Engineer: The target is pyridoxamine 5'-phosphate oxidase from Pseudomonadota, with this sequence: MKDSAHQLPLLSGSAFSVSQAEDYLRDSVIPLRLACNDRGGFPLVAAHWYYYDQGYLWCVLHGESRVAQRLAEDGRCAFEIAGDKPPYLGVRGQGDAALLEGQAGPLLEKLLDRYLGRRDTRLGQWLLGRKDQELVLRIQPRWVTTWDYRQRMAG

The starting minibinder is: SEAAEEIRKLLRALETDEGEDPEEIMKELAKAAKEYIEEGEGGEFEGVELIFASDDDEDDSEESIMGNLADFAMVNAWKLKNQ

Here is the predicted structure of the unmutated complex.
Amino acid sequence: MKDSAHQLPLLSGSAFSVSQAEDYLRDSVIPLRLACNDRGGFPLVAAHWYYYDQGYLWCVLHGESRVAQRLAEDGRCAFEIAGDKPPYLGVRGQGDAALLEGQAGPLLEKLLDRYLGRRDTRLGQWLLGRKDQELVLRIQPRWVTTWDYRQRMAG
Amino acid sequence: SEAAEEIRKLLRALETDEGEDPEEIMKELAKAAKEYIEEGEGGEFEGVELIFASDDDEDDSEESIMGNLADFAMVNAWKLKNQ
């Protein structure tokens, strides 16, 4: 079965089960915060649209962006998917990024559908018109943890 | 600021399927974002990261600026849709 090919490496003591964490990643339409190693060992943090599939987090990045350049030099990264309003819950982890050429168009279409519900805004037109300049970012999680403060925030 | 208002205007213009050529909107957005950062407000715009190439040895090419703005615009479009 496809769901056993790559399991999300969930740390023990996490608030969610593996199944709940995967459902959260599939169902949450919240940008992923990505941290990578910048020049001089300082972190760089930026938000990205993501798609969760088969244990990987998938994004698109422009090949000339600062984040893409840094990940090409050092693929080690951290990530967090969480809302900015109560109740507070989410998923975070560390992983290894790979930048893949030639595959960004279909993923970009999925991301536009997922995050905006349409592809034909001027932003969508611009992104799709430049799809050959986009790279697929694949993040393979090394570990993931989750938190769920709904009970604490409700009480 | 005038740069912040221009950024808002241009981000809203990206939300429609008509009007000015998307490439021209992105170029205007790059100019406004650069002015916004030069005003000392840099690093983020209304909670979304706004990052250009650093002051490394490399120049801020048009493609580098546009690449960084792509991520910014995507997150802002989502944020505007969900307000």

Analyst: Every structure and binding effect here is computed, not measured.

Engineer: The first step is E18D, in a binder loop where Glu18 makes a backbone hydrogen bond with target Arg122. How does binding shift, if at all?

Analyst: It doesn't shift appreciably in the prediction. Asp18 keeps that bond and the same charge. The starting design remains the parent.

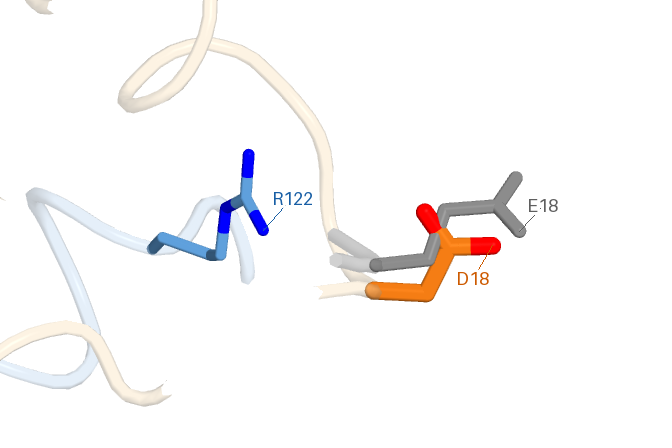
E18D beside target Arg122, with the old side chain gray, the new one orange and the target blue. Here and below, any dashes link polar atoms that lie close in one sampled model; a bond that most other predictions lack is treated as absent in the text.

Engineer: Next come E18V and D55N, where binder Asp55 forms a salt bridge with target Arg39. Does the grip weaken or strengthen?

Analyst: It is predicted to weaken, so both are dropped. Val18 only grazes Arg122, and neutral Asn55 has no stable partner. Either loss could be responsible.

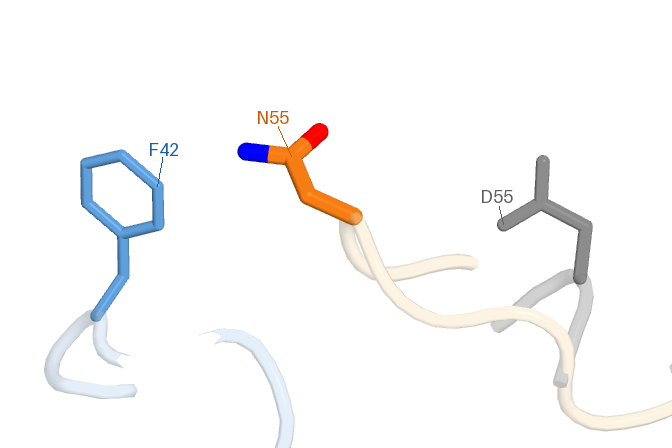
D55N near target Phe42, with the old binder laid onto the new pose.

Engineer: In the binder's third helix, Asp71 rests against target His48, and Val75 against Ala47. Does D71E with V75I bind more poorly than the parent?

Analyst: No, it is predicted to bind more strongly and becomes the parent. Glu71 also reaches target Leu61, while Ile75 adds Pro31 and His48. The larger side chains probably fill this surface better, though the pair leaves the credit unclear.

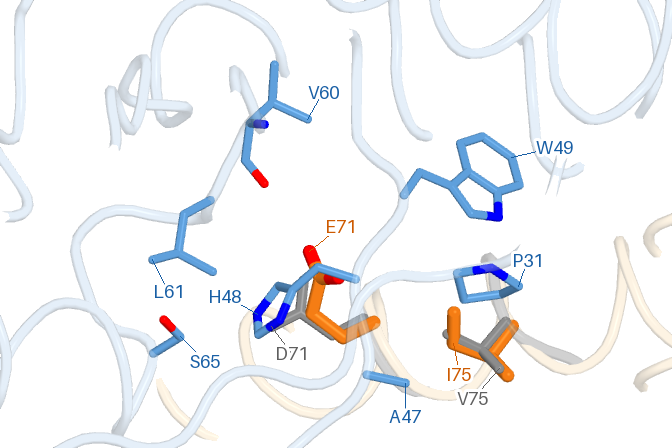
D71E and V75I among target Pro31, Ala47, His48 and Leu61.

Engineer: I25E changes a second-helix residue lying against target Arg122, and I75W replaces the new isoleucine. True or false: binding falls below the parent's.

Analyst: True, far below in the prediction. Glu25 gains a salt bridge with Arg122, but Trp75 trades target His48 for Arg33. The indole may be too bulky, or a charge at 25 may disturb the binder's packing. Neither is kept.

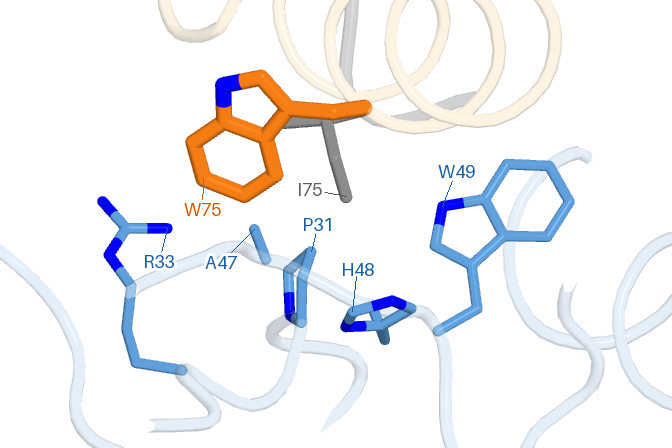
I75W among target Pro31, Arg33, Ala47 and His48.

Engineer: Pro22, in the binder's second helix, touches target Arg122, Gln125 and Trp126. Is P22L an improvement?

Analyst: No, a large predicted regression. Leu22 loses Gln125, and binder Leu14 loses its backbone hydrogen bonds with target Arg122 and Leu123. Proline's rigid ring may hold the preceding loop in register, so it stays.

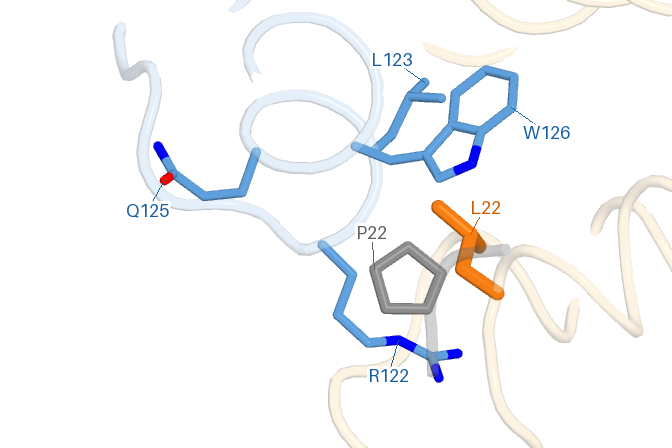
P22L beside target Arg122, Gln125 and Trp126.

Engineer: Binder Asn68 touches target Ser65 and hydrogen-bonds to the Arg66 backbone, while Glu71 meets His48 and Leu61. Does N68K with E71F outperform the parent?

Analyst: It underperforms in the model and is dropped. Lys68 merely brushes target His62 and Glu64, and Phe71 finds no lasting contact. A long cation and an aromatic ring seem poor substitutes, though their effects can't be separated.

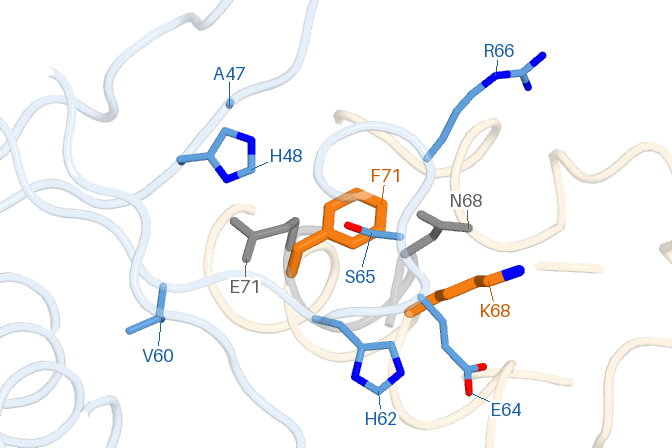
N68K and E71F near target His48, His62, Glu64 and Ser65.

Engineer: Binder Glu23 hydrogen-bonds to target Trp126, and Met26 lies against that ring. How does binding shift with E23Q and M26R?

Analyst: Sharply downward in the prediction, so the parent stands. The binder has no reliable placement, leaving no new contacts to read. Removing an acid and adding a positive charge near target Arg130 might be the trouble.

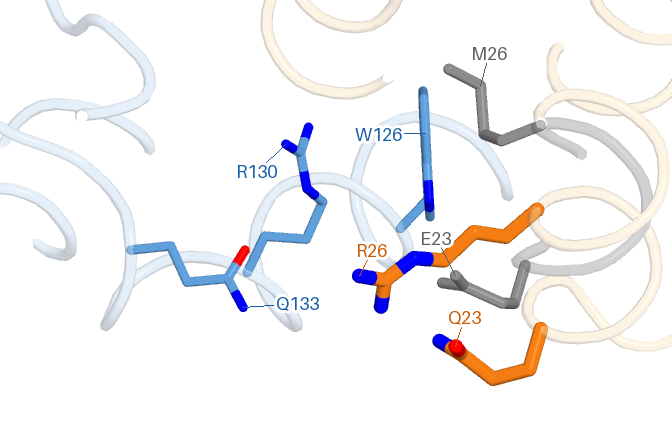
E23Q and M26R near target Trp126 and Arg130.

Engineer: Binder Thr16 pairs backbones with target Arg122, which Ile25 also touches. Do T16Q and I25V weaken or strengthen the grip?

Analyst: Neither; the modelled grip is essentially unchanged, and they aren't adopted. Gln16 keeps the backbone bond, which needs no particular side chain. The shorter Val25 hardly reaches Arg122, at little apparent cost.

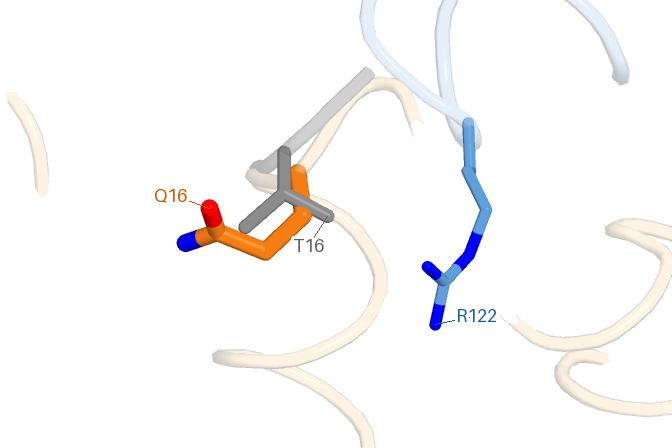
T16Q beside target Arg122.

Engineer: Binder Ile75 covers target Pro31, Ala47 and His48. Is the reversal I75V a poorer binder?

Analyst: No, predicted binding is comparable. Val75 keeps Pro31 and Ala47 but releases His48. This variant differs from the start only by D71E, suggesting that Glu71 supplied most of the earlier gain. The parent keeps Ile75.

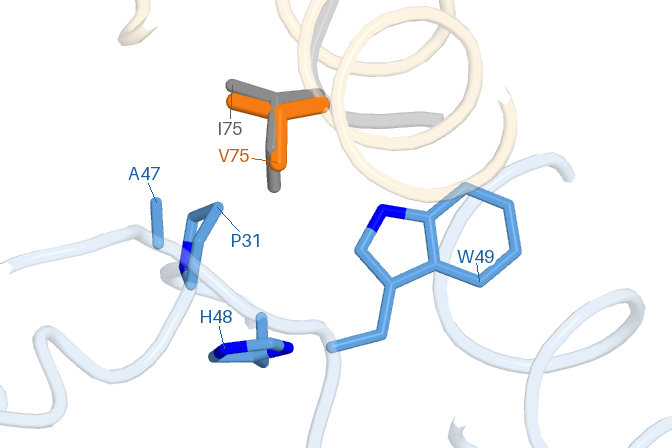
I75V beside target Pro31, Ala47 and His48.

Engineer: Binder Glu15 skims target Leu116, Arg118, Thr121 and Leu123, and Glu58 skims Gln69 and Arg70. True or false: E15N with E58W binds less well.

Analyst: False; it is predicted to bind about as well, and the parent stays. Asn15 remains peripheral and Trp58 settles on nothing, so added hydrophobic bulk appears to buy little there.

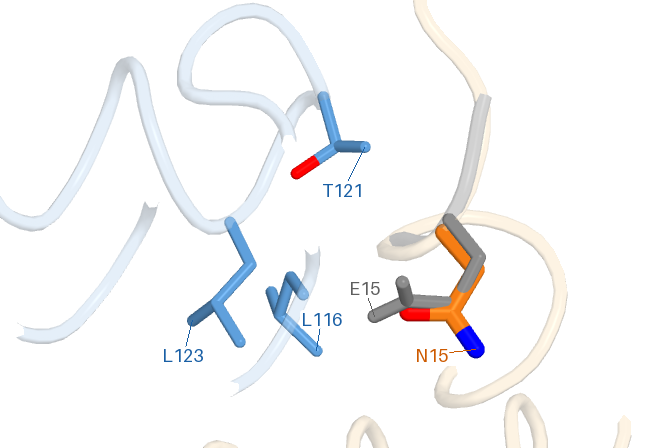
E15N near target Leu116, Thr121 and Leu123.

Engineer: S54E alters a binder loop residue grazing target Arg66, and N68D alters the asparagine bonded to that arginine's backbone. An improvement?

Analyst: No, neither better nor worse as computed, and not kept. Glu54 has no steady partner. Asp68 preserves both the hydrogen bond and the Ser65 contact, probably because it closely matches asparagine's shape.

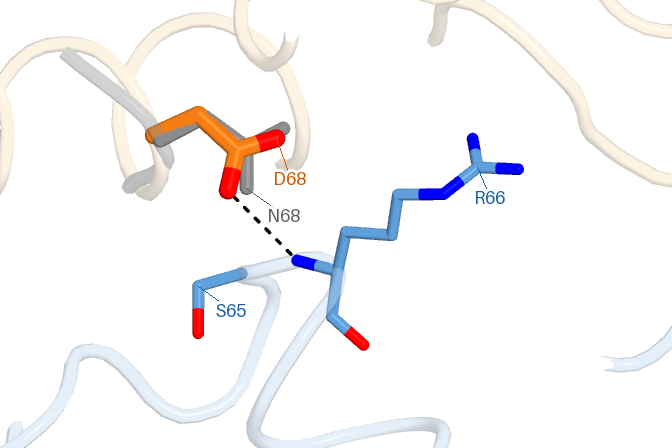
N68D beside target Ser65 and Arg66.

Engineer: Binder Asp17 forms a salt bridge with target Arg118 but sits against the like-charged Asp120. Does D17Y outperform the parent?

Analyst: Predicted performance is on par, so Asp17 stays. Tyr17 still touches Asp120, keeps a backbone hydrogen bond with target Arg122 and adds another with Gln125. Losing attraction and repulsion together may roughly cancel.

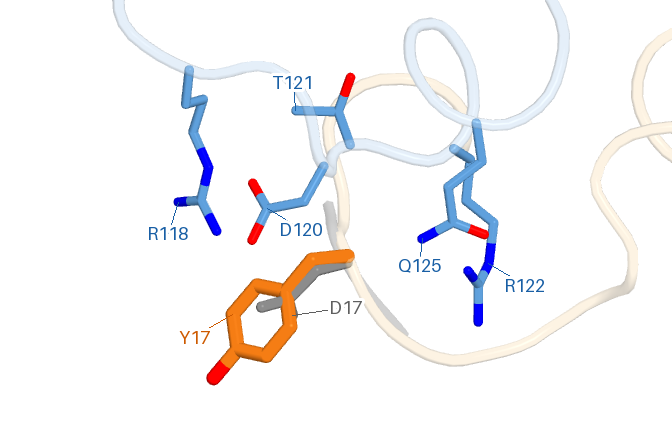
D17Y among target Arg118, Asp120, Arg122 and Gln125.

Engineer: In the same loop, binder Glu20 makes a backbone hydrogen bond with target Arg122. How does E20K shift binding?

Analyst: It doesn't, by the prediction, and Glu20 stays. Lys20 retains the bond, so the main chain seems to matter more here than charge.

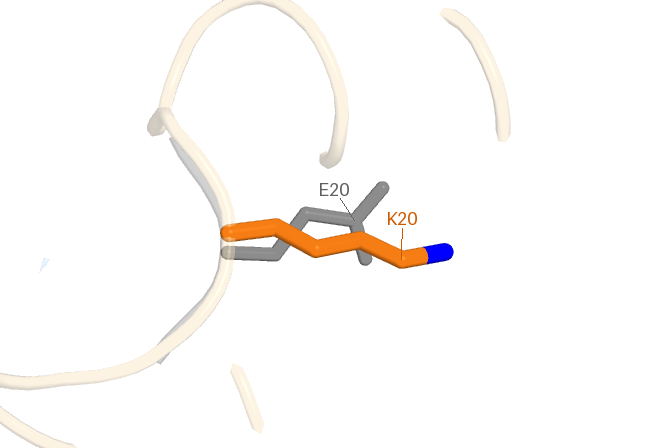
E20K, with no target residue close enough to draw.

Engineer: Now M26L and E71D, at the binder's contacts with target Trp126 and with His48 and Leu61, respectively. A weaker or stronger grip?

Analyst: Much weaker in the model, so both are dropped. Leu26 still meets Trp126, but binder Leu14 loses its backbone pairing. Asp71 loses His48 and lies near the negative target Glu134. Shortening 71 plausibly undoes the earlier gain, and the branched leucine may add to the damage.

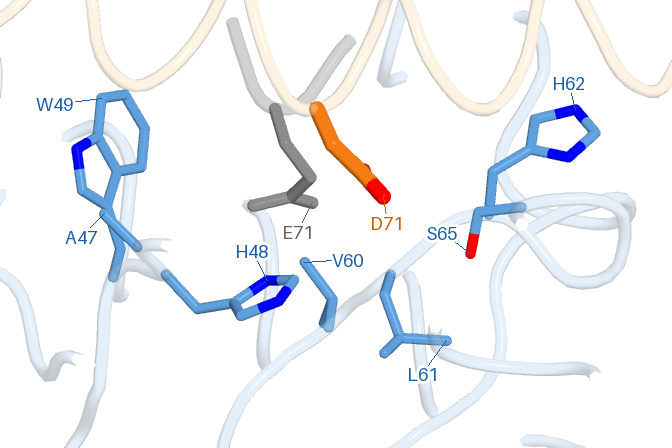
E71D near target His48, Val60 and Leu61.

Engineer: Ala13, in the binder's first helix, only brushes target Arg122. Does A13S bind more poorly?

Analyst: No, predicted binding is comparable, and Ala13 stays. Serine is just as marginal, its hydroxyl apparently finding no partner on the target.

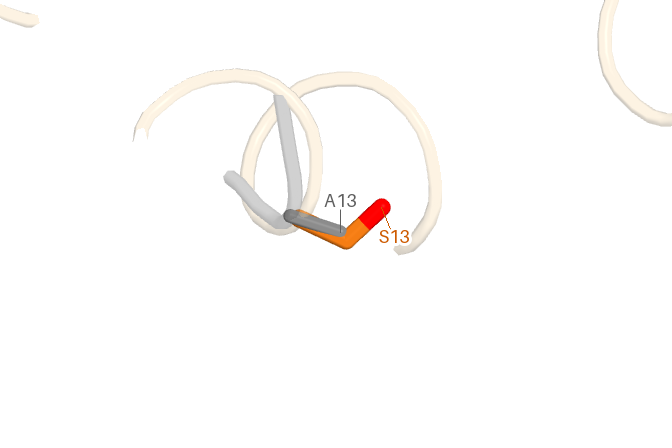
A13S, with no target residue near enough to show.

Engineer: Back to binder Ile25, against target Arg122. True or false: I25L binds less well.

Analyst: False; it is expected to bind just as well, leaving the parent unchanged. Leu25 keeps the contact. With valine also tolerated, the exact aliphatic shape seems unimportant.

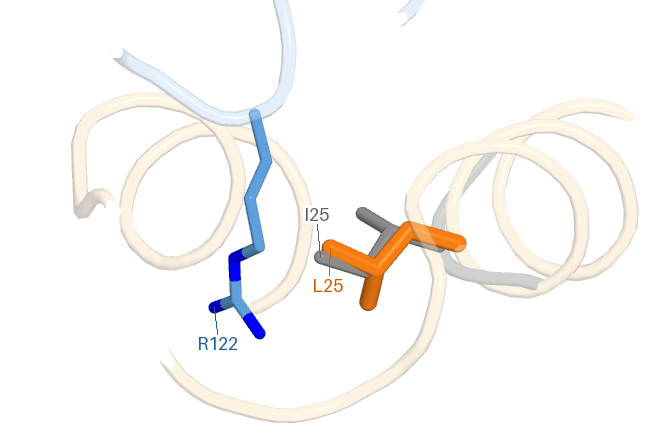
I25L beside target Arg122.

Engineer: Binder Asp57, in a loop, lightly touches target Arg39. Is D57S an improvement?

Analyst: No, the prediction is level, and it isn't kept. Ser57 makes no persistent contact, suggesting that the acid contributes little.

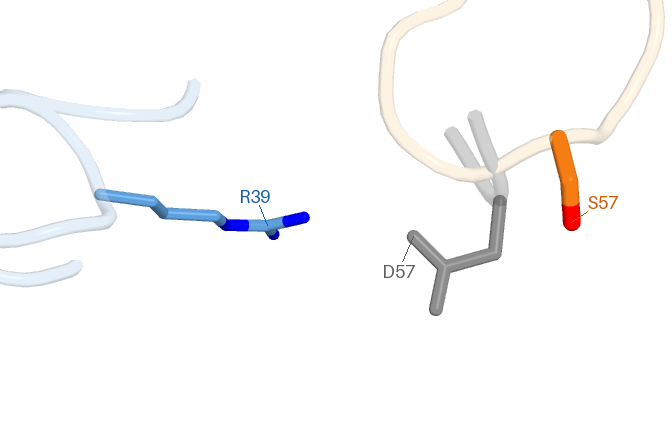
D57S near target Arg39.

Engineer: Met74, in the binder's third helix, lies against target Trp49 and Leu127 and makes a backbone hydrogen bond with Trp49. Does M74K outperform the parent?

Analyst: It does in the prediction, and becomes the parent. Lys74 keeps those contacts and adds a hydrogen bond to the target's Val60 backbone. Its hydrocarbon stem probably stands in for methionine, while its amino group supplies a donor that methionine's side chain lacks.

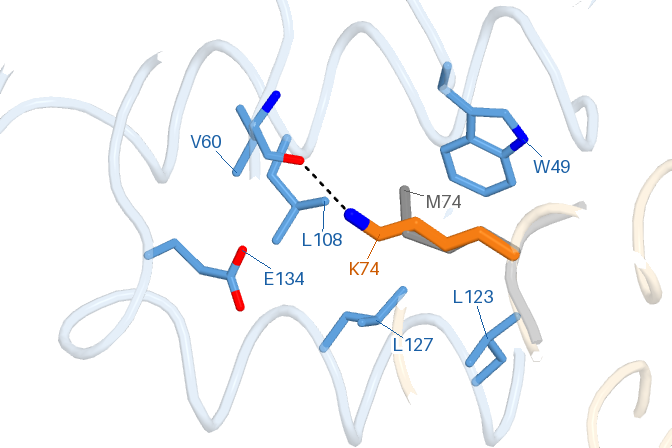
M74K among target Trp49, Val60, Leu127 and Glu134.

Engineer: Which design is best overall?

Analyst: That one, carrying D71E, M74K and V75I, with a confidently modelled interface and far better predicted binding than the start: SEAAEEIRKLLRALETDEGEDPEEIMKELAKAAKEYIEEGEGGEFEGVELIFASDDDEDDSEESIMGNLAEFAKINAWKLKNQ

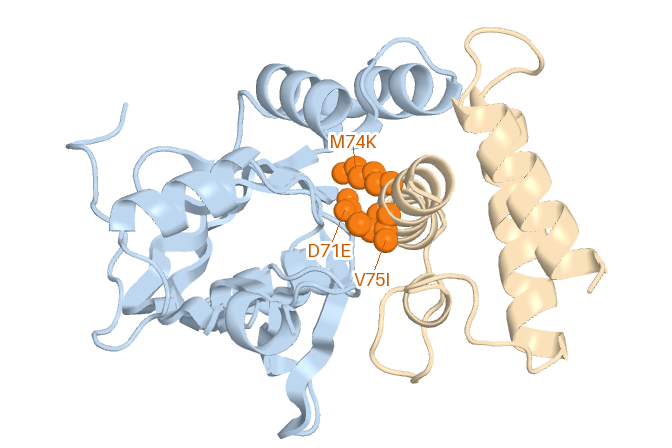
The final complex, target pale blue and binder pale orange, with side chains that differ from the start as orange spheres.

Engineer: What does this target want from a binder?

Analyst: Along the binder's third helix, the predictions favor glutamate at 71, reaching target His48 and Leu61, and lysine at 74, combining nonpolar contact with a bond to Val60. Isoleucine or valine suits 75, and asparagine or aspartate suits 68. Trp78 lies against target Pro31 and Tyr115, though no step tests it.

Around target Arg122 and Trp126, they favor preserving binder Leu14's backbone pairing, Pro22, Glu23, Met26 and an aliphatic residue at 25. Binder positions 13, 15, 17, 20 and 57 tolerate the substitutions tried.

They most clearly disfavor leucine at 22. Tryptophan at 75, aspartate or phenylalanine at 71, lysine at 68, glutamate at 25, replacing Met26 and neutralizing Glu18, Glu23 or Asp55 also look risky, although that evidence comes from paired mutations.